Interviewer: This site on a PAS domain-containing protein from Sorangium cellulosum is largely helical, with charged and amide side chains beside small residues and a cysteine. How does an antibody satisfy the polar groups while packing against the rest?

The target is: MGTKDRVEDWHDVLDNASLGVHLVDANGKILWANKLELELLGYTREEYINRHVADFHVDKDVIDQILCSLAGTSKLASYPARLRAKDGSMKHVLINSSVFKRDGQFVHSRCFTSFISETVYEQLKSEMLRGRRAG

The starting Fv is: VH: QVQLQQSGPELVRPGVSVKISCKGSGYTFADHLMHWVKQSHAESLEWIGVIAPLLGATNYNQKFKDKATMTVDISSSTAYLELARLTSEDSAIYYCARLISTSYKKSYWGQGTLVTVSS VL: DIVMTQTPKFLLVSAGDKVTITCKASQSIDNRLTWYQQKPGQSPKLLIYYASKRHTGVPDRFTGSGYGTDFTFTISTVQAEDLAVYFCQQSYAFPYTFGGGTKVEIK

Modelled complex:
Amino acid sequence: MGTKDRVEDWHDVLDNASLGVHLVDANGKILWANKLELELLGYTREEYINRHVADFHVDKDVIDQILCSLAGTSKLASYPARLRAKDGSMKHVLINSSVFKRDGQFVHSRCFTSFISETVYEQLKSEMLRGRRAG
Amino acid sequence: QVQLQQSGPELVRPGVSVKISCKGSGYTFADHLMHWVKQSHAESLEWIGVIAPLLGATNYNQKFKDKATMTVDISSSTAYLELARLTSEDSAIYYCARLISTSYKKSYWGQGTLVTVSS
Amino acid sequence: DIVMTQTPKFLLVSAGDKVTITCKASQSIDNRLTWYQQKPGQSPKLLIYYASKRHTGVPDRFTGSGYGTDFTFTISTVQAEDLAVYFCQQSYAFPYTFGGGTKVEIK
Repeated sequence: MGTKDRVEDWHDVLDNASLGVHLVDANGKILWANKLELELLGYTREEYINRHVADFHVDKDVIDQILCSLAGTSKLASYPARLRAKDGSMKHVLINSSVFKRDGQFVHSRCFTSFISETVYEQLKSEMLRGRRAG
Repeated sequence: QVQLQQSGPELVRPGVSVKISCKGSGYTFADHLMHWVKQSHAESLEWIGVIAPLLGATNYNQKFKDKATMTVDISSSTAYLELARLTSEDSAIYYCARLISTSYKKSYWGQGTLVTVSS
Repeated sequence: DIVMTQTPKFLLVSAGDKVTITCKASQSIDNRLTWYQQKPGQSPKLLIYYASKRHTGVPDRFTGSGYGTDFTFTISTVQAEDLAVYFCQQSYAFPYTFGGGTKVEIK
């Protein structure tokens, strides 16, 4: 009783977070998104929820690798990506994700989206690719 | 043009390991998932798993998680499948493939690698 | 895992016959179903993706339909070169799973 009276509901906490948040089910469908993510991308909740997350990624191979990684390792840390806003503009982001499982079964991911500049995105992407292309 | 070229047939004794290669050309290897598929006979295809080359992340069919190990070498544009502790049940054709996904509308298959496990 | 139940396992037909193959998924996979043809000694070849879309260069006699759990693949007028094993595969969720295959033989 006392603890419940001292903290707001977790939906309200996430909805007022200072970075984007969305949940993606095992089939790649967006189950929920916080207010900030919707506002920064310019979608209504009805336009965004229950859509496949890949629909909003500019680079389809990047989202394929993200989904593969979350299914296997249960975590994704600071991965650069590009999202398409409703107005057609491209938003550069860093994605941090974890997985919620119930009884060992994947239920959904939790994706935290930090909006970054194009310059920061290009630098991080270049560094990531340079580290992988050594040969 | 996209091409997946696999290593040649393997004839091996039970209990050893084998490592199959799959060299991708005609595309940026690091950008695309690589899948592995087992064909035990003409009417039996089983998905082994997938590897994301850039992240090195893997997702295995649980049936194969203790049998198969997928790796990549981006510098040589080559994916590998290692099969451990072989038995006669592992005798099959093994394919590497790029498969249709929710984001991906094309399919490319290697020519297959026959693995025969004999006493 | 999503189980794909493919029927029949075997068809012996005459040239010109209609071939119908079905796949049933153990849960909804929306339209995320792929049909492959595998001729003897060859790798699988993509025919139909997203349940109903023909891959480039695939003849009009090959069609697919369905949504959710029940899917159908049809060869409207089978030809001698259609001798193959046909597979369905769901790409809705990992692990990807295949149907048990249908061997089509021509008299």

Designer: Its heavy chain (HC) meets target D64, Q65 and C68, while its light chain (LC) reaches N27, K29 and C68. Binder residues carry HC or LC, others belong to the target, and numbering is sequential along each chain. All structures and binding effects here are computed, and none is measured.

Interviewer: Imagine HC A52L with HC A57L. How does affinity compare with the start, our baseline?

Designer: It is predicted to be far lower. HC A52 sits against Q65 and C68, and HC A57 against S69. The variant has no reliable pose, perhaps because two leucines crowd the helix.

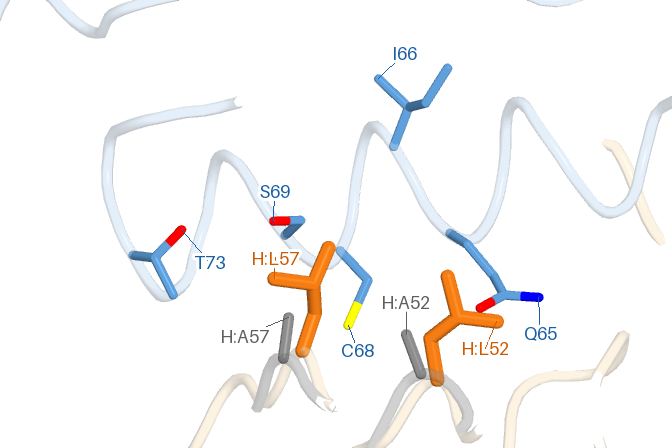
HC A52L and A57L near target Q65, C68 and S69, overlaid on the earlier pose, with old side chains gray, new ones orange and target residues blue. Throughout, dashed lines are the polar contacts of just the one model drawn; some don't hold up in repeat predictions, and the text doesn't count them.

Interviewer: What is the verdict on HC L33W with HC Y104R?

Designer: Strongly detrimental, as modelled. HC L33 lies against D64, Q65 and C68, while HC Y104 has no stable contact. No convincing pose emerges; tryptophan may be too bulky, though arginine could contribute.

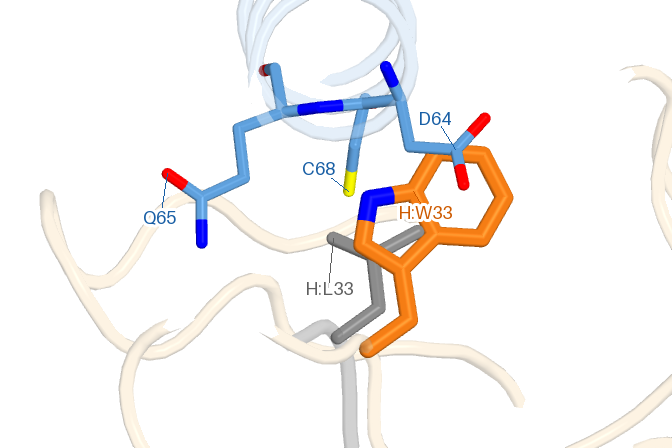
HC L33W beside target D64, Q65 and C68.

Interviewer: Which way do HC A52W and HC T102L push binding?

Designer: Sharply downward, in the prediction. HC T102 only grazes H52 in the baseline, and the variant's placement is uncertain. Both variants enlarging HC A52 fare badly, suggesting little room beside Q65 and C68.

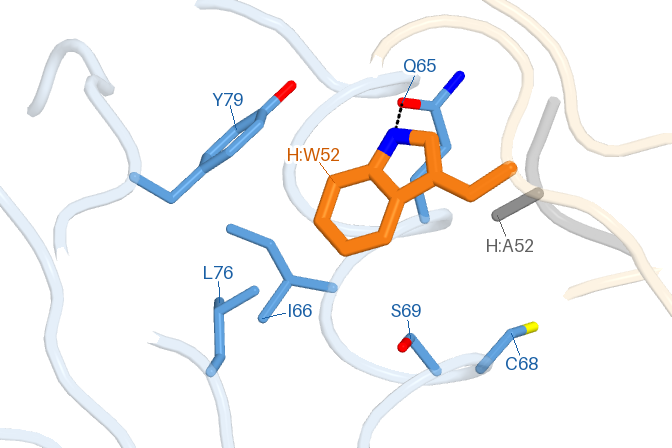
HC A52W near target Q65, C68 and Y79.

Interviewer: With HC G56Y, HC A57L and LC D30E, would binding strengthen?

Designer: No, it is expected to weaken. In the baseline, HC G56 brushes R132, HC A57 meets S69, and LC D30 forms a salt bridge with K29. Glutamate keeps that charge, so I suspect the HC bulk, but there is no dependable pose to check.

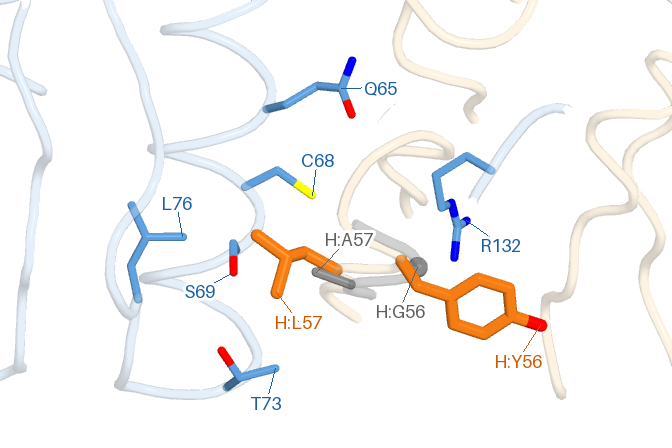
HC G56Y and A57L overlaid on the earlier pose, near target S69 and R132.

Interviewer: Suppose we make HC L33Y and LC F94Y. How does affinity compare?

Designer: Predicted affinity is far lower, again without a settled pose. Both original residues touch C68, where an added ring or a buried hydroxyl may fit poorly.

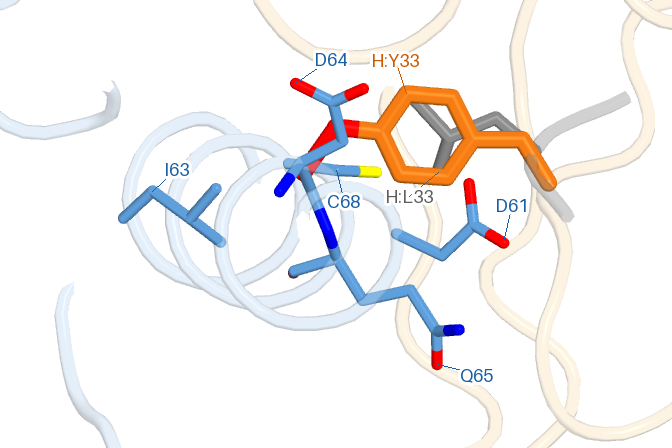
HC L33Y near target D64, Q65 and C68.

Interviewer: Your verdict on HC L54A with HC T102V?

Designer: Beneficial in the prediction, so this becomes the baseline. HC A54 gives up leucine's packing on M128, L129 and R132 but keeps backbone hydrogen bonds to Q65 and R132. HC V102, with a methyl replacing the hydroxyl, now packs against H52. HC L55 gains L76 and HC D31 packs against D61, while HC P53 loses its bond to R132. The loops may seat better, through either substitution.

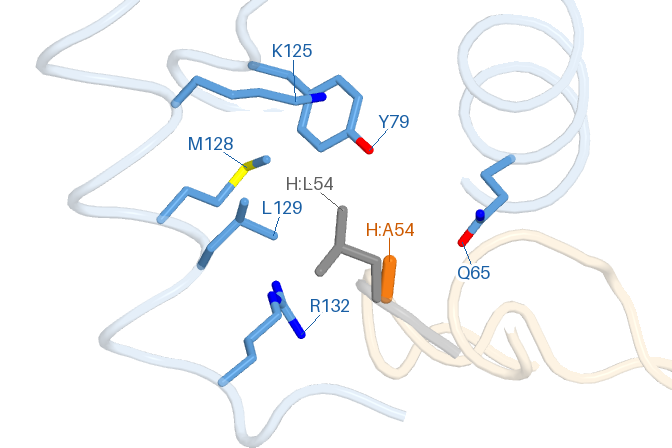
HC L54A near target Q65, M128, L129 and R132.

Interviewer: Where do HC I100P and LC Y92F move binding?

Designer: Its predicted strength stays put, as does the baseline. HC position 100 makes no lasting contact either way. Phenylalanine keeps the packing on N27 but loses the hydrogen bond tyrosine makes in the baseline, which therefore seems dispensable.

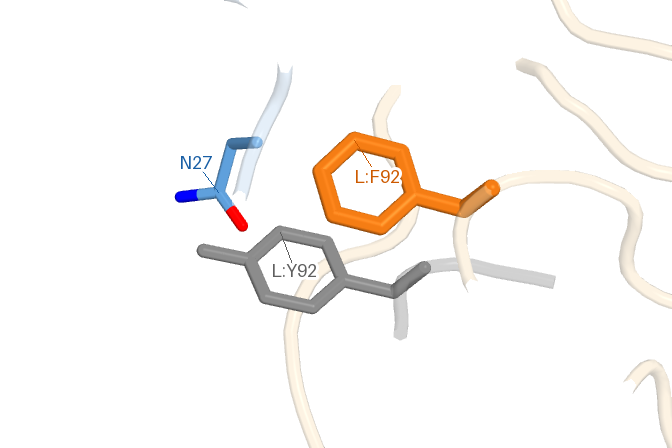
LC Y92F beside target N27.

Interviewer: Would HC D31I with HC S103K strengthen binding?

Designer: No, the modelled binding is much weaker, with no trustworthy pose. HC D31 sits near the like-charged D61, yet its backbone bonds to Q65. HC S103 hydrogen-bonds to D64 and the K60 backbone. Lysine might disrupt those short links and repel K60.

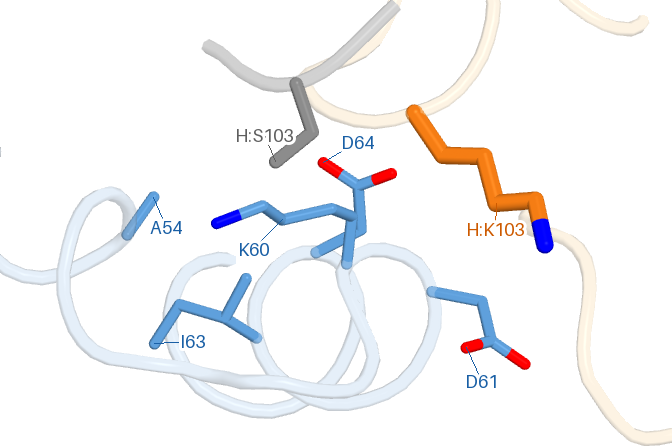
HC S103K near target K60, D61 and D64.

Interviewer: Picture HC A30H with LC Y92L. How does affinity compare?

Designer: It is predicted to be higher, and both substitutions carry forward. Histidine keeps the backbone bond to Q65 and reaches L129. Leucine rests against N27 without tyrosine's hydrogen bond. Extra packing may help, but the credit cannot be divided.

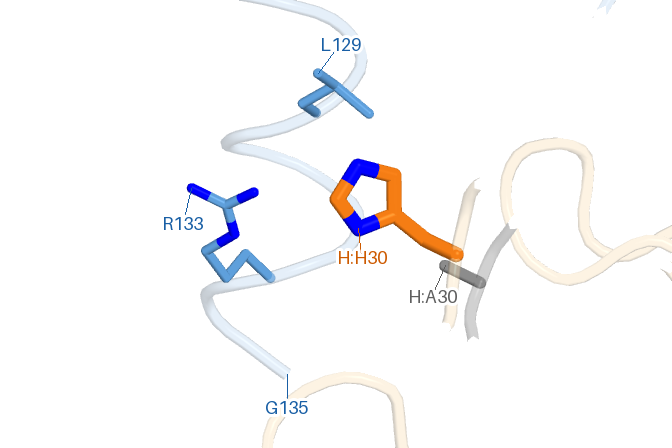
HC A30H near target L129.

Interviewer: And the verdict on HC D31F, HC N59D and LC L92F?

Designer: Heavily detrimental, by the prediction. HC F31 keeps the Q65 bond and drops the D61 contact, while LC F92 still meets N27. HC D59 stays against A71 and G72 but loses the bond to the A71 backbone. Aspartate lacks asparagine's hydrogen donor, and putting its charge there may be costly.

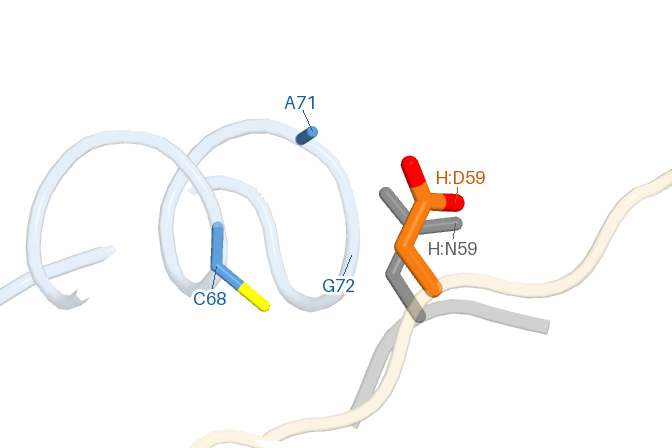
HC N59D beside target A71 and G72.

Interviewer: In which direction do HC H30A, HC L33I and HC S107D push binding?

Designer: Upward, as computed, giving a new baseline. HC A30 touches R132 instead of Q65 and L129. HC I33 keeps D64 and Q65 but leaves C68, and HC position 107 has no steady contact before or after. HC N59 also loses its A71 bond, and HC D31 its D61 packing. These contacts do not explain the gain.

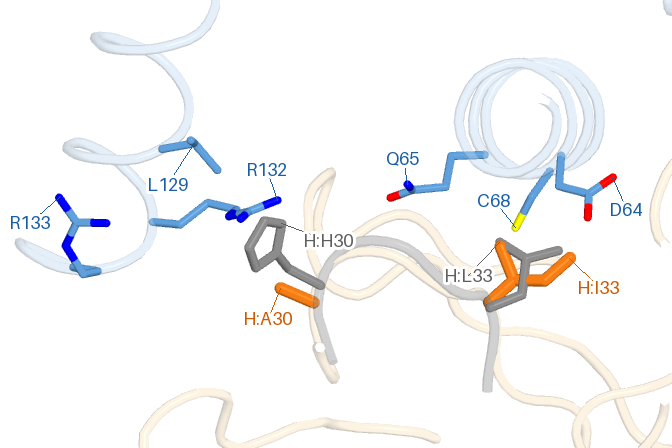
HC L33I and H30A near target D64, Q65, L129 and R132.

Interviewer: If the binder carries HC L55V and HC S103L, does binding strengthen?

Designer: No, it is expected to stay about the same, so the baseline stands. The pose changes, however. HC V55 meets V62 instead of Q65, L76 and Y79. HC L103 leaves K60, packs against target A54 and D64, and bonds to D64 through backbone. That says little about tolerance in the baseline's pose.

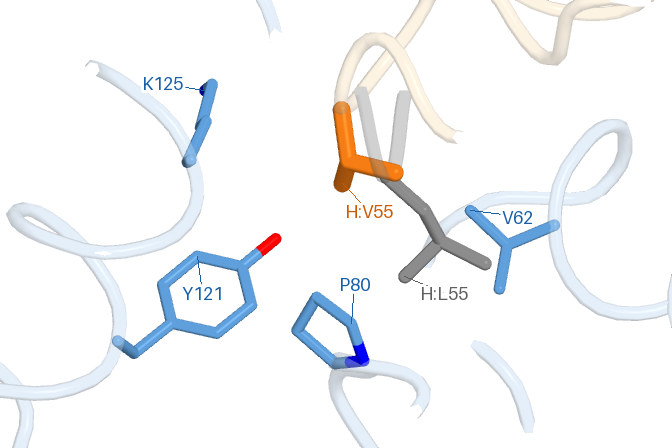
HC L55V near target V62, with the old binder overlaid on the new pose.

Interviewer: Consider HC A30S with LC F94M. How does affinity compare?

Designer: Predicted affinity is lower. Serine trades R132 packing for a backbone bond to Q65. Methionine keeps C68 but loses A71, suggesting that the flat ring covers this patch better.

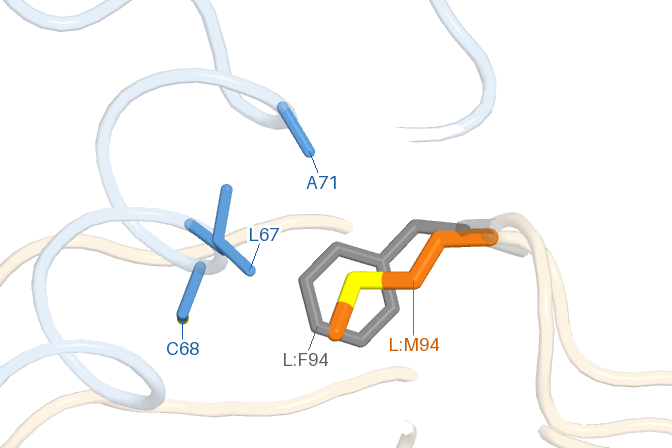
LC F94M near target C68 and A71.

Interviewer: What verdict do HC A54I and HC S103Q get?

Designer: Strongly detrimental, in the model. Alanine now only skims Q65 and R132; isoleucine packs against M128, L129 and R132 and makes a backbone bond to R132. But HC L55 loses Q65 and L76, and glutamine keeps K60 without serine's bond to D64. Bulk at HC position 54 may pull its neighbour away from the site.

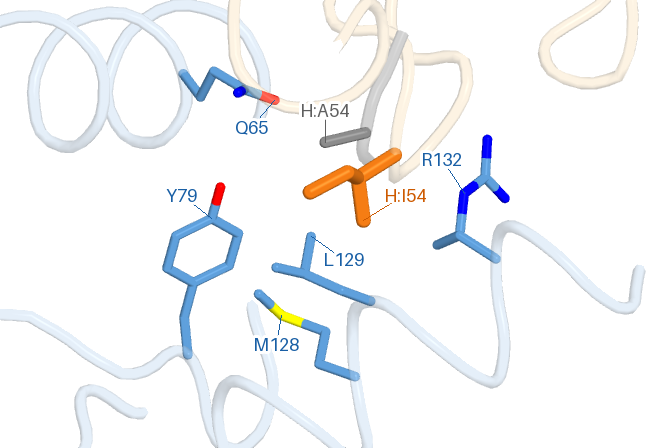
HC A54I near target M128, L129 and R132.

Interviewer: Which way do HC V102P, HC Y104S and LC L92H send binding?

Designer: Downward, as predicted. Proline retains H52, serine grazes only D64 where tyrosine also grazes K60, and histidine adds a hydrogen bond to N27. The contacts offer no clear cause, though proline could distort the loop.

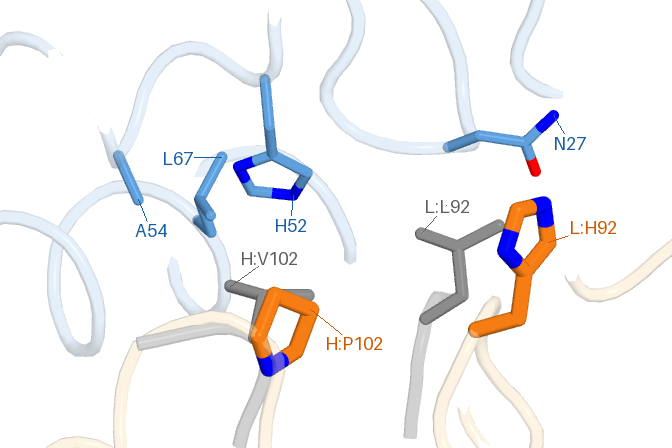
LC L92H and HC V102P near target N27 and H52.

Interviewer: Would binding get stronger with HC V50G and HC N59R?

Designer: No, it is expected to weaken greatly. Glycine all but loses valine's contact with C68, although HC I33 picks that residue up. Arginine keeps A71 but loses G72, and LC F94 loses A71. A cavity beside a long charged side chain probably loosens this patch.

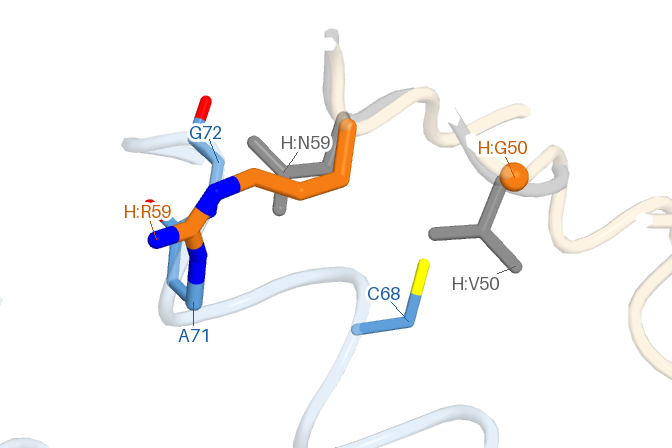
HC V50G and N59R near target C68, A71 and G72.

Interviewer: Imagine HC A57V with HC S101G. How does affinity compare?

Designer: It is predicted to be far lower. Valine adds G72 and T73 to S69, and HC V102 gains contacts, but HC N59 loses G72 and LC F94 loses A71. Glycine removes serine's hydrogen bond to D64. Crowding, the lost bond or both could be responsible.

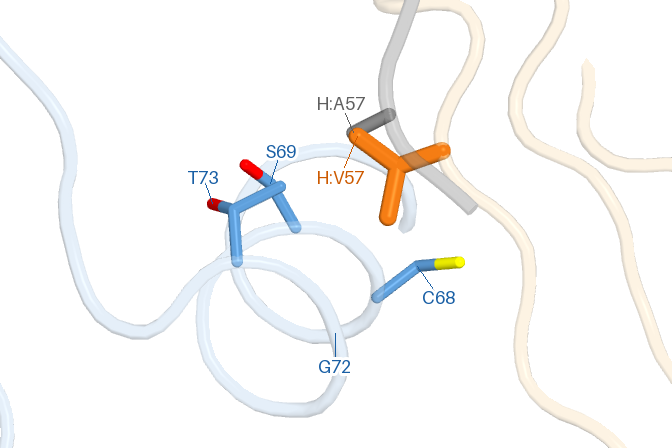
HC A57V near target S69, G72 and T73.

Interviewer: Which design is best overall?

Designer: The one carrying HC L33I, HC L54A, HC T102V, HC S107D and LC Y92L, with HC position 30 back to alanine. Its predicted binding is far better than the start's, with moderate confidence in the interface.

Its sequence is: VH: QVQLQQSGPELVRPGVSVKISCKGSGYTFADHIMHWVKQSHAESLEWIGVIAPALGATNYNQKFKDKATMTVDISSSTAYLELARLTSEDSAIYYCARLISVSYKKDYWGQGTLVTVSS VL: DIVMTQTPKFLLVSAGDKVTITCKASQSIDNRLTWYQQKPGQSPKLLIYYASKRHTGVPDRFTGSGYGTDFTFTISTVQAEDLAVYFCQQSLAFPYTFGGGTKVEIK

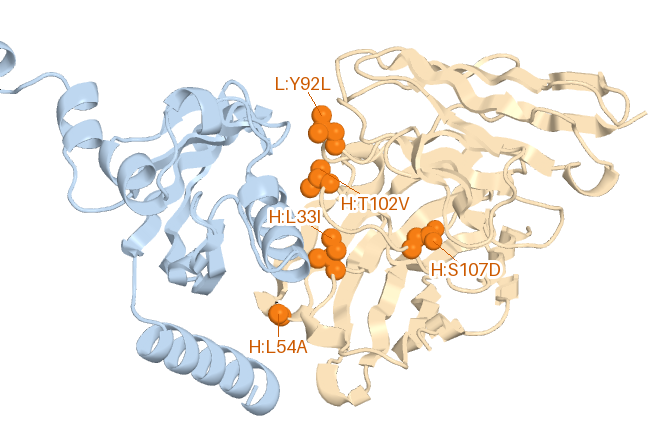
The final complex, with the target pale blue, the binder pale orange and side chains that differ from the start as orange spheres.

Interviewer: What does this target want from a binder?

Designer: The predictions favor a close, compact fit along the helix from D64 to G72. That means aliphatic HC I33, HC V50 and HC L55 around Q65 and C68, alanines at HC positions 52, 54 and 57, and LC F94 over C68 and A71. They favor small hydroxyls at HC S101 and HC S103 for D64, and neutral HC N59 beside A71 and G72. At the edges, HC V102 meets H52, LC L92 meets N27, and LC D30 pairs with K29.

They disfavor aromatics at HC position 33, bulk at HC positions 52, 54 and 57, charge at HC position 59, and glycine at HC positions 50 and 101. Since the substitutions come in combinations, each preference is an inference.